Scientist: The surface our nanobody covers is a stretch of beta sheet with a short helix and a terminal loop beside it, on an HMA domain-containing protein from Flavobacteriaceae.

The target is: MKIHKLVFAVLLATSTLISCKSETQNTNEVLVQKEPNPKKIALAISGMTCEIGCAKTIQSKLSKMAGITNAKVIFTDSLGLVEYDANQISAKEIETFVNGIAGGDLYTVKEVKEVLEETPGK

The starting nanobody is: QGQLVESGGGLVQPGGSLRLSCADAGDTFSNYIMAWYRQAPGKERELVARIALGDSTRYADFVKGRFTISRDNAKSTLYLQMNSLKPEDTAMYYCARRGLFGDEPDYWGQGTRVTVSA

Folding the sequences together gives this model.
């Protein structure tokens, strides 16, 4: 990002680092953006009756959401695996989004499980 | 770390039934994909059935509706009901656990033998 400048006395919001919001005049700009808070969830998704096509559609839509860093939808397990930044999006928002695909008539998230430990392989 | 222990195998006539169980002391199956595999002598281990989050199930094609996988998460027990058994079902049967994000099982039982013979 370019031309953002820490200005001692000026609060012109010019960028995401803020600036020109006539916010308060004595506000210090935050030089460090919020750290990512990576989390993983698994979604049990019912309604994927069109095998590969359904899984790919859900996966594609999830992968385009802000805050999602990785999405994999596995037709044979009826499972959506989502890695996300919890500071940008919540598990509930992800669940609600999947439930609303195609106007809410096709898919239902039956269960959401937070993954507390990664599988190390074997 | 848990240990998967299978039971319920034995000798049975063709057309007969067996119910296999797999228990894990102190762990919960609800956080994992649980599966049954089998291995006949001289053959590679192959998937029989698996049960995933939300109790979604999948069976190998050779099952043809004869087997039913289920689990009781409160008892940390996995089941395989095997009906209409055929001599081709003779094998060592293994319980396996796979993490939800894992591509392969990370934990195996020692197996229980099933023999289908006249």
């Amino acid at each position: 990002m370019k031309i953002h400048k820490l200005v001692f006395a000026v609060l012109l919001a010019t960028s995401t680092l803020i600036s020109c919001k006539s916010e308060t005049q004595n506000t210090n700009e935050v030089l460090v953006q919020k750290e990512p808070n990576p989390k993983k969830i698994a979604l049990a998704i019912s309604g994927m009756t069109c095998e590969i096509g359904c899984a790919k559609t859900i996966q594609s839509k999830l992968s385009k959401m802000a805050g999602i860093t990785n999405a994999k939808v596995i037709f044979t397990d009826s499972l959506g695996l989502v890695e996300y930044d919890a500071n940008q999006i919540s598990a509930k928002e992800i669940e609600t989004f999947v439930n609303g695909i195609a106007g809410g008539d096709l898919y239902t998230v039956k269960e959401v499980k937070e993954v507390l430990e990664e599988t190390p392989g074997k | 770390q848990g240990q998967l222990v299978e039971s319920g195998g034995g000798l049975v006539q063709p057309g007969g039934s067996l119910r296999l169980s797999c228990a894990d002391a102190g762990d919960t199956f609800s956080n994992y994909i649980m599966a049954w595999y089998r291995q006949a002598p001289g053959k590679e281990r192959e998937l029989v059935a698996r049960i995933a989050l939300g109790d979604s199930t999948r069976y190998a094609d050779f099952v043809k509706g004869r087997f039913t996988i289920s689990r009781d998460n409160a008892k940390s027990t996995l089941y395989l009901q095997m009906n209409s058994l055929k001599p081709e079902d003779t094998a060592m049967y293994y319980c396996a656990r796979r993490g939800l994000f894992g591509d392969e099982p990370d934990y195996w039982g020692q197996g229980t033998r099933v023999t289908v013979s006249a």

What holds them together?

Colleague: All the structures and binding changes here are predictions, not measurements. Numbering is sequential along each chain, with no antibody scheme. The binder's CDR2 sets L53 against the sheet, while CDR3 lays F101 on target K40, I41, L81 and V115. Binder R50 and R98 form salt bridges with target D77, and binder D103 pairs with target K72. Each design is made from and compared with the incumbent, the best so far.

Scientist: Does binding get better or worse with S30F, S56E and L100Q in the binder?

Colleague: Worse, most likely. Originally, S56 in CDR2 hydrogen-bonds to target S78, L100 in CDR3 rests on target A42, and S30 in CDR1 grazes target K113. Polar glutamine may suit that alanine poorly, but this design has no reliable pose to check.

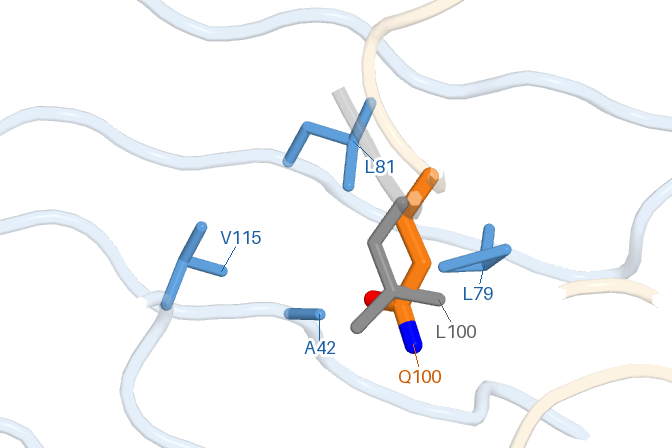
L100Q is shown near target A42, L79, L81 and V115, with the old side chain gray, the new one orange and target residues blue. In every panel, a dashed line is a polar contact in that particular model; the text counts only contacts that most of the models share.

Scientist: Would R50Y, L53I and R98H disrupt binding?

Colleague: Yes, severely, in the prediction. The new contacts are uncertain, but both arginines that pair with target D77 are gone, plausibly leaving its charge uncompensated. Isoleucine also changes the shape presented to the sheet.

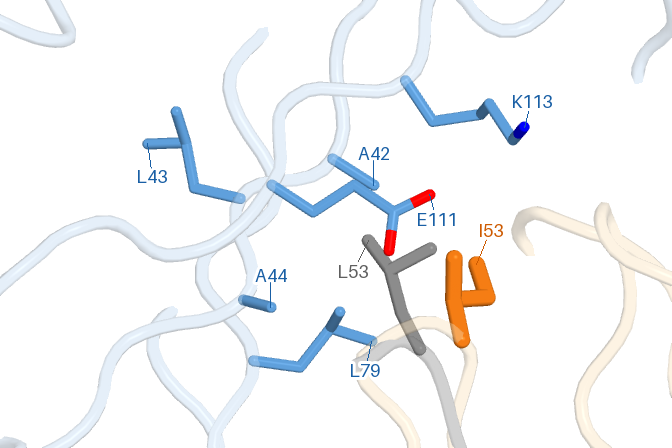
L53I is overlaid on the starting pose, among target A42, L43, A44, L79, E111 and K113.

Scientist: I'm worried A52L, G54Q and F101L might wreck binding. Should I be?

Colleague: Binding is predicted to worsen, yes, and no clear pose emerges. The small A52 and G54 in CDR2 skim the target, so larger residues may crowd it, while leucine offers target L81 and V115 less surface than phenylalanine does.

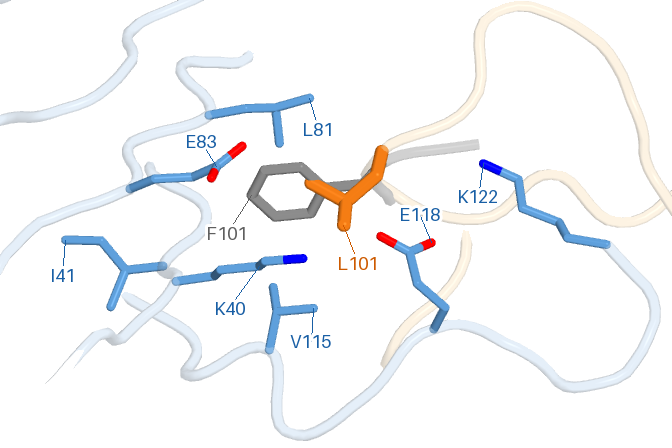
F101L is shown with target K40, I41, L81 and V115.

Scientist: Any binding penalty from L53P, G99S, L100I and D103R?

Colleague: Yes, a large predicted penalty. The binder can't be placed reliably, but D103R replaces the salt-bridge partner of target K72 with a positive charge, which may repel it. Proline also lacks leucine's reach across the sheet and could distort CDR2.

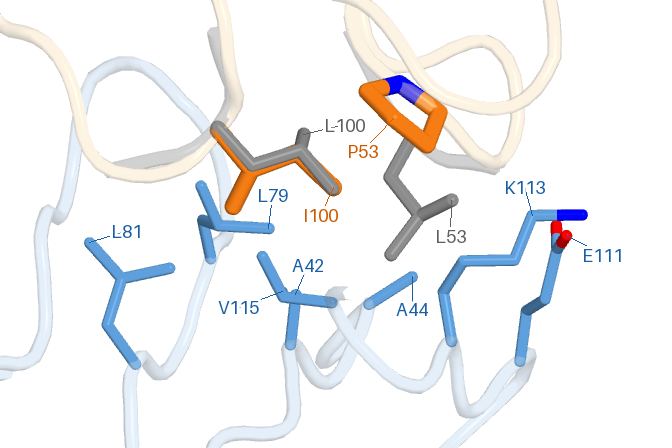
L53P and L100I are overlaid on the starting pose, near target A42, A44, L79 and L81.

Scientist: Following I33L and D106H, how does the binder compare with the incumbent?

Colleague: It is expected to bind worse. I33 in CDR1 only brushes target D77 and L79, and D106 in CDR3 has no lasting contact. With the new pose uncertain, the contacts don't explain the loss.

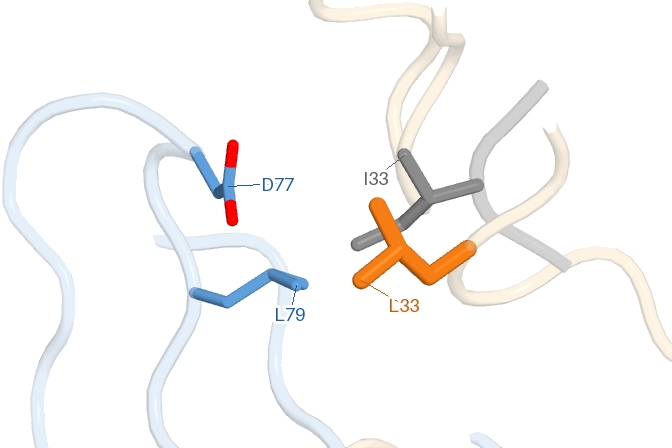
I33L is shown beside target D77 and L79.

Scientist: Is binding better or worse with L53R and L100A?

Colleague: Much worse, by prediction, with no trustworthy pose. Binder L53 covers target A42, L43, A44 and L79, a nonpolar patch that probably suits a charged arginine badly, even with target E111 nearby. Alanine at 100 also offers target A42 less to lean on.

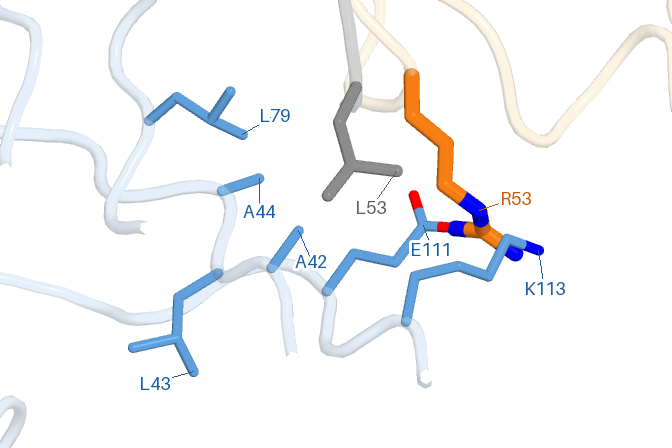
L53R is overlaid on the starting pose, among target A42, L43, A44, L79, E111 and K113.

Scientist: Would L53T, G54A and G102A disturb binding?

Colleague: Yes, modelled binding weakens, and the pose is unresolved. The shorter, more polar threonine may cover the sheet less well than leucine. G54 makes only faint contact and G102 none that persists, though their substitutions can't be ruled out as causes.

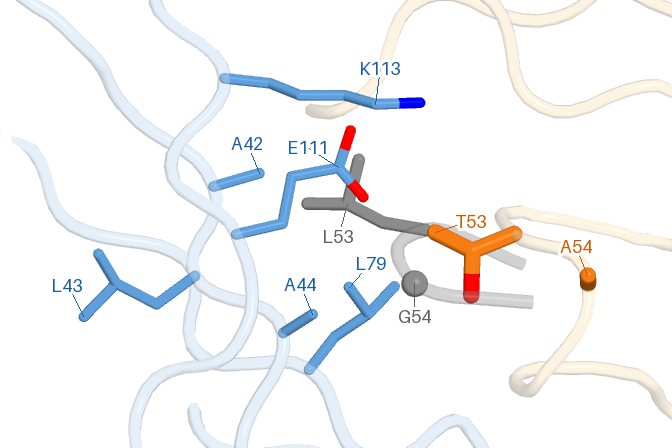
L53T and G54A are shown with target A42, A44, L79 and E111.

Scientist: Should I worry about A52K, R58N, G102L and P105N?

Colleague: Yes, binding is predicted to worsen. Lysine may be too long where A52 skims target D77, despite the opposite charges, and asparagine may lose the packing of CDR2's R58 on target T76. The CDR3 pair has no stable contact to lose. Without a dependable pose, these remain guesses.

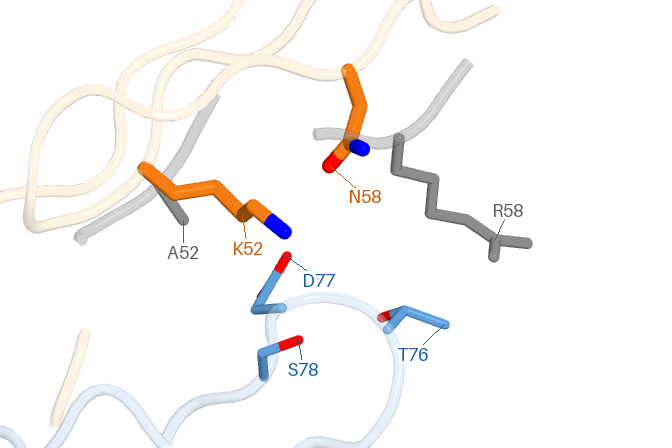
A52K and R58N are shown near target T76, D77 and S78.

Scientist: Do I33F, A52T and E104D carry a penalty?

Colleague: Yes, a computed one, so the starting design remains the incumbent. I33 and A52 both sit close to target D77, and enlarging them may crowd it, though the new arrangement is unclear. E104 in CDR3 makes no regular contact.

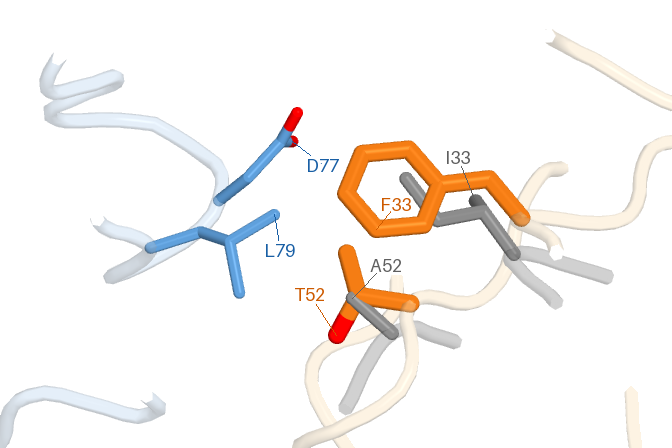
I33F and A52T are shown beside target D77 and L79.

Scientist: After S56L and F101W, how does the binder compare?

Colleague: It is predicted to bind far better, and becomes the incumbent. Position 56 trades its hydrogen bond to target S78 for packing across target A44, I45, S46 and S78. W101 keeps target K40, L81 and V115, though not I41. Meanwhile binder I33 settles on target D77, and binder L100 leaves target A42. The larger side chains probably bury more surface, but neither can take the credit alone.

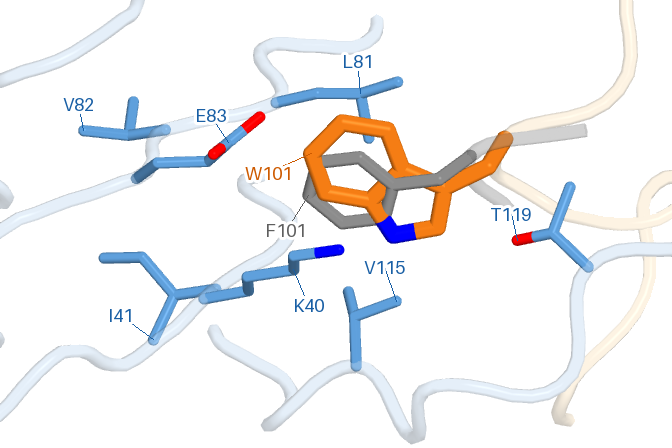
F101W is shown with target K40, I41, L81 and V115.

Scientist: Does binding improve or decline with R58I and W101Y?

Colleague: It declines sharply in the prediction. In the incumbent, R58 lies against target F75 and T76, whereas isoleucine reaches only T76. Tyrosine keeps target L81 and V115 but loses K40, and binder L53 slips off target A44 and E111. Packing seems to thin across the site.

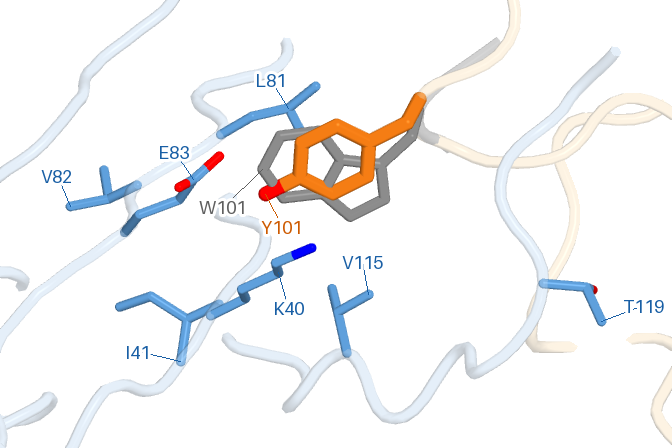
W101Y is shown near target K40, I41, L81 and V115.

Scientist: Would S30D, R50V, R58H and R97F disrupt binding?

Colleague: No, they are predicted to enhance it, and all four carry forward. V50 gives up the salt bridge to target D77, while H58 retains target F75 and T76. Binder A52 now rests on target D77 and binder L100 on target K113, so shorter side chains may allow a closer fit. D30 still only grazes target K113, and position 97 has no consistent contact either way.

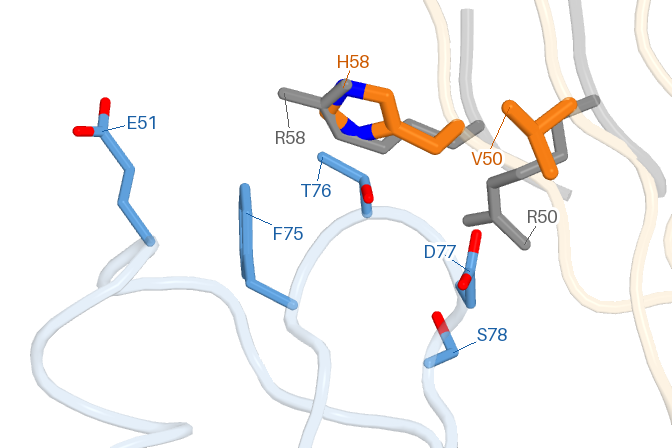
R58H and R50V are shown with target F75, T76, D77 and S78.

Scientist: I'm concerned G54A, G99Y and G102S might spoil binding. Should I be?

Colleague: No, they are expected to improve it, making this the incumbent. A54 keeps the backbone hydrogen bond that G54 makes to target E111. Y99 newly brushes target P120 and G121, S102 finds no lasting partner, and binder L53 loses target A42, A44 and E111. The contacts hardly explain the gain; replacing glycines might stiffen the loops.

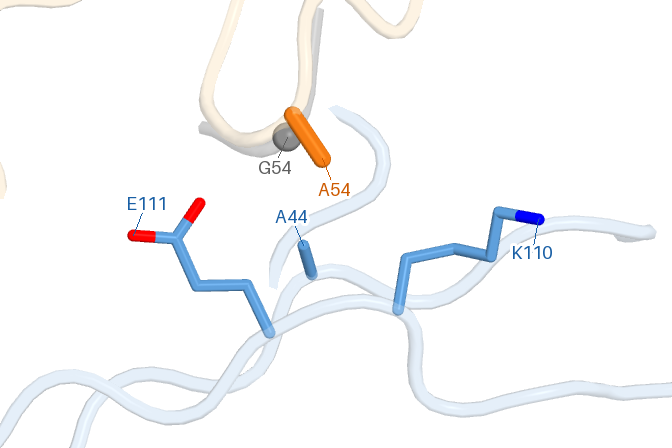
G54A is shown near target A44, K110 and E111.

Scientist: Any penalty from D30S, V50R, L56F and Y99G?

Colleague: Yes, predicted binding falls. Yet R50 regains the salt bridge to target D77 and hydrogen-bonds to target T76, and F56 adds target K110 to leucine's contacts. Position 30 changes little, and G99 loses only a light touch on the terminal loop. The contacts don't account for the drop, though restored flexibility might contribute.

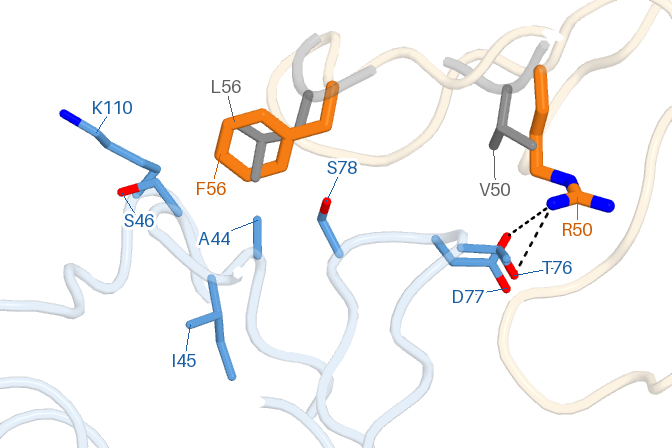
L56F and V50R are shown with target A44, S46, T76, D77 and K110.

Scientist: Following V50Y and L56Y, how does it compare with the incumbent?

Colleague: It is modelled to bind far worse. Y50 presses on and hydrogen-bonds to target D77, which valine merely skims, but Y56 keeps only target S78 from leucine's patch. Binder N31, A52 and H58 lose target K113, D77 and F75, respectively. The two bulky rings may push the surfaces apart.

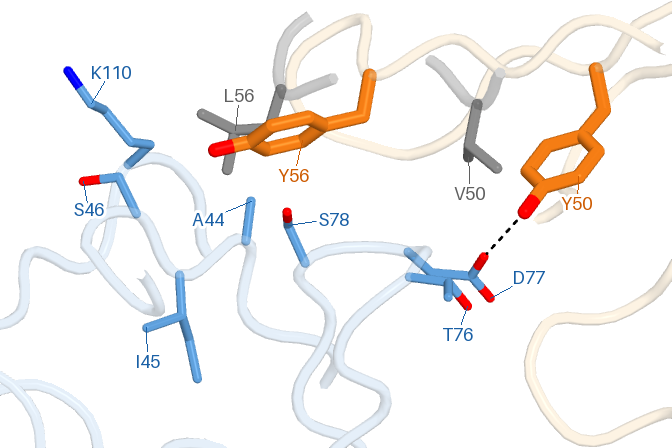
L56Y and V50Y are shown with target A44, I45, S46, D77 and S78.

Scientist: Is it better or worse with A54N, H58D and W101M?

Colleague: Far worse, the prediction says, with no convincing pose. Aspartate replaces a ring lying on target F75 and T76 with a negative charge near target D77. Methionine probably can't match tryptophan's broad face, and the fate of position 54's backbone hydrogen bond is unknown.

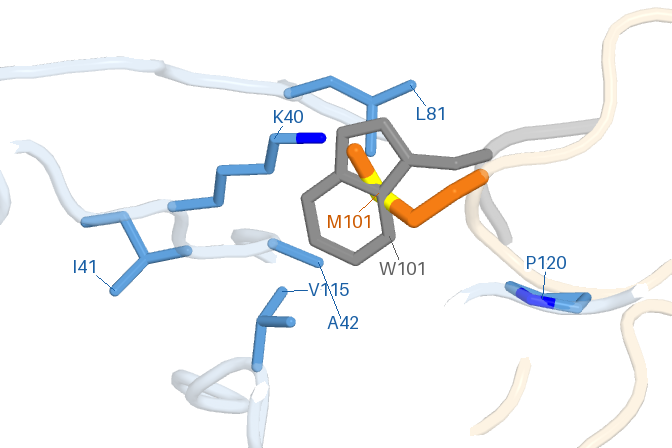
W101M is overlaid on the incumbent's pose, near target K40, L81 and V115.

Scientist: Would L56E and E104Y disrupt binding?

Colleague: Yes, computed binding weakens. E56 keeps target S46 and S78 and gains a salt bridge to target K110, but leaves target A44 and I45. Position 104 remains unengaged. Binder D30 gains a backbone hydrogen bond to target K113, and binder L53 regains target A42 and A44. These gains apparently don't make up for leucine's packing.

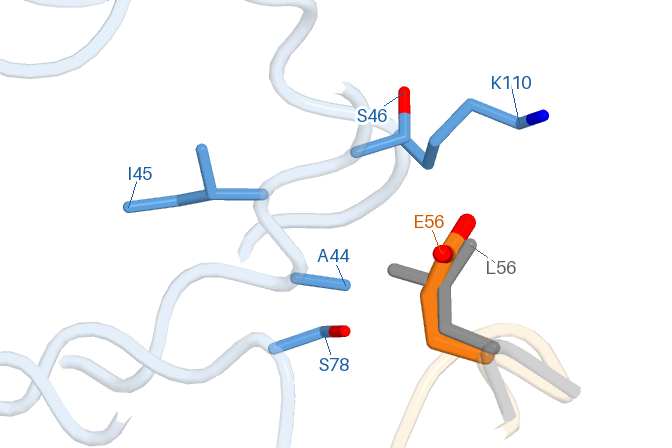
L56E is shown with target A44, I45, S46, S78 and K110.

Scientist: Which design is best overall?

Colleague: The one carrying S30D, R50V, G54A, S56L, R58H, R97F, G99Y, F101W and G102S. It is predicted to bind far better than the start, with a confidently modelled interface.

Its sequence is: QGQLVESGGGLVQPGGSLRLSCADAGDTFDNYIMAWYRQAPGKERELVAVIALADLTHYADFVKGRFTISRDNAKSTLYLQMNSLKPEDTAMYYCAFRYLWSDEPDYWGQGTRVTVSA

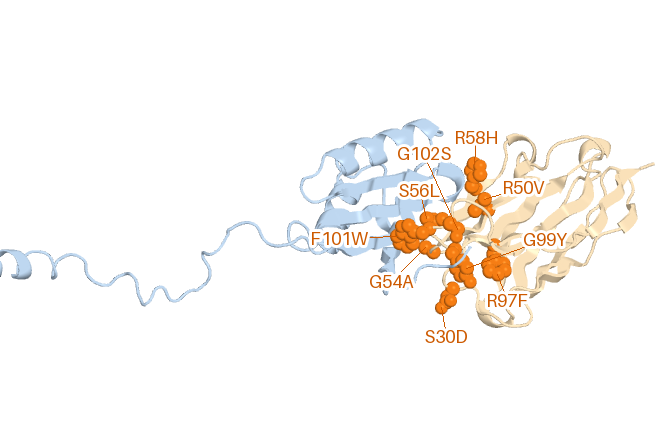
The whole final complex is shown with the target pale blue, the binder pale orange and side chains that differ from the start as orange spheres.

Scientist: So what does this target want from a binder?

Colleague: The predictions favor well-fitted nonpolar packing on the sheet: leucine at 53 against target L79 and K113, leucine at 56 across target A44, I45, S46 and S78, and tryptophan at 101 on target K40, L81 and V115. By the helix, they favor small residues at 50 and 52, and a side chain at 58, such as histidine, that reaches both target F75 and T76. Salt bridges remain from binder R98 to target D77 and binder D103 to target K72, with hydrogen bonds from binder N31 to target K113 and the backbone of binder A54 to target E111.

They disfavor designs that replace L53, put glutamate or an aromatic ring at 56, shrink 101 or remove the charges at 98 and 103. An extra salt bridge is no guarantee of improvement. Because every design combines substitutions, each of these preferences is an inference.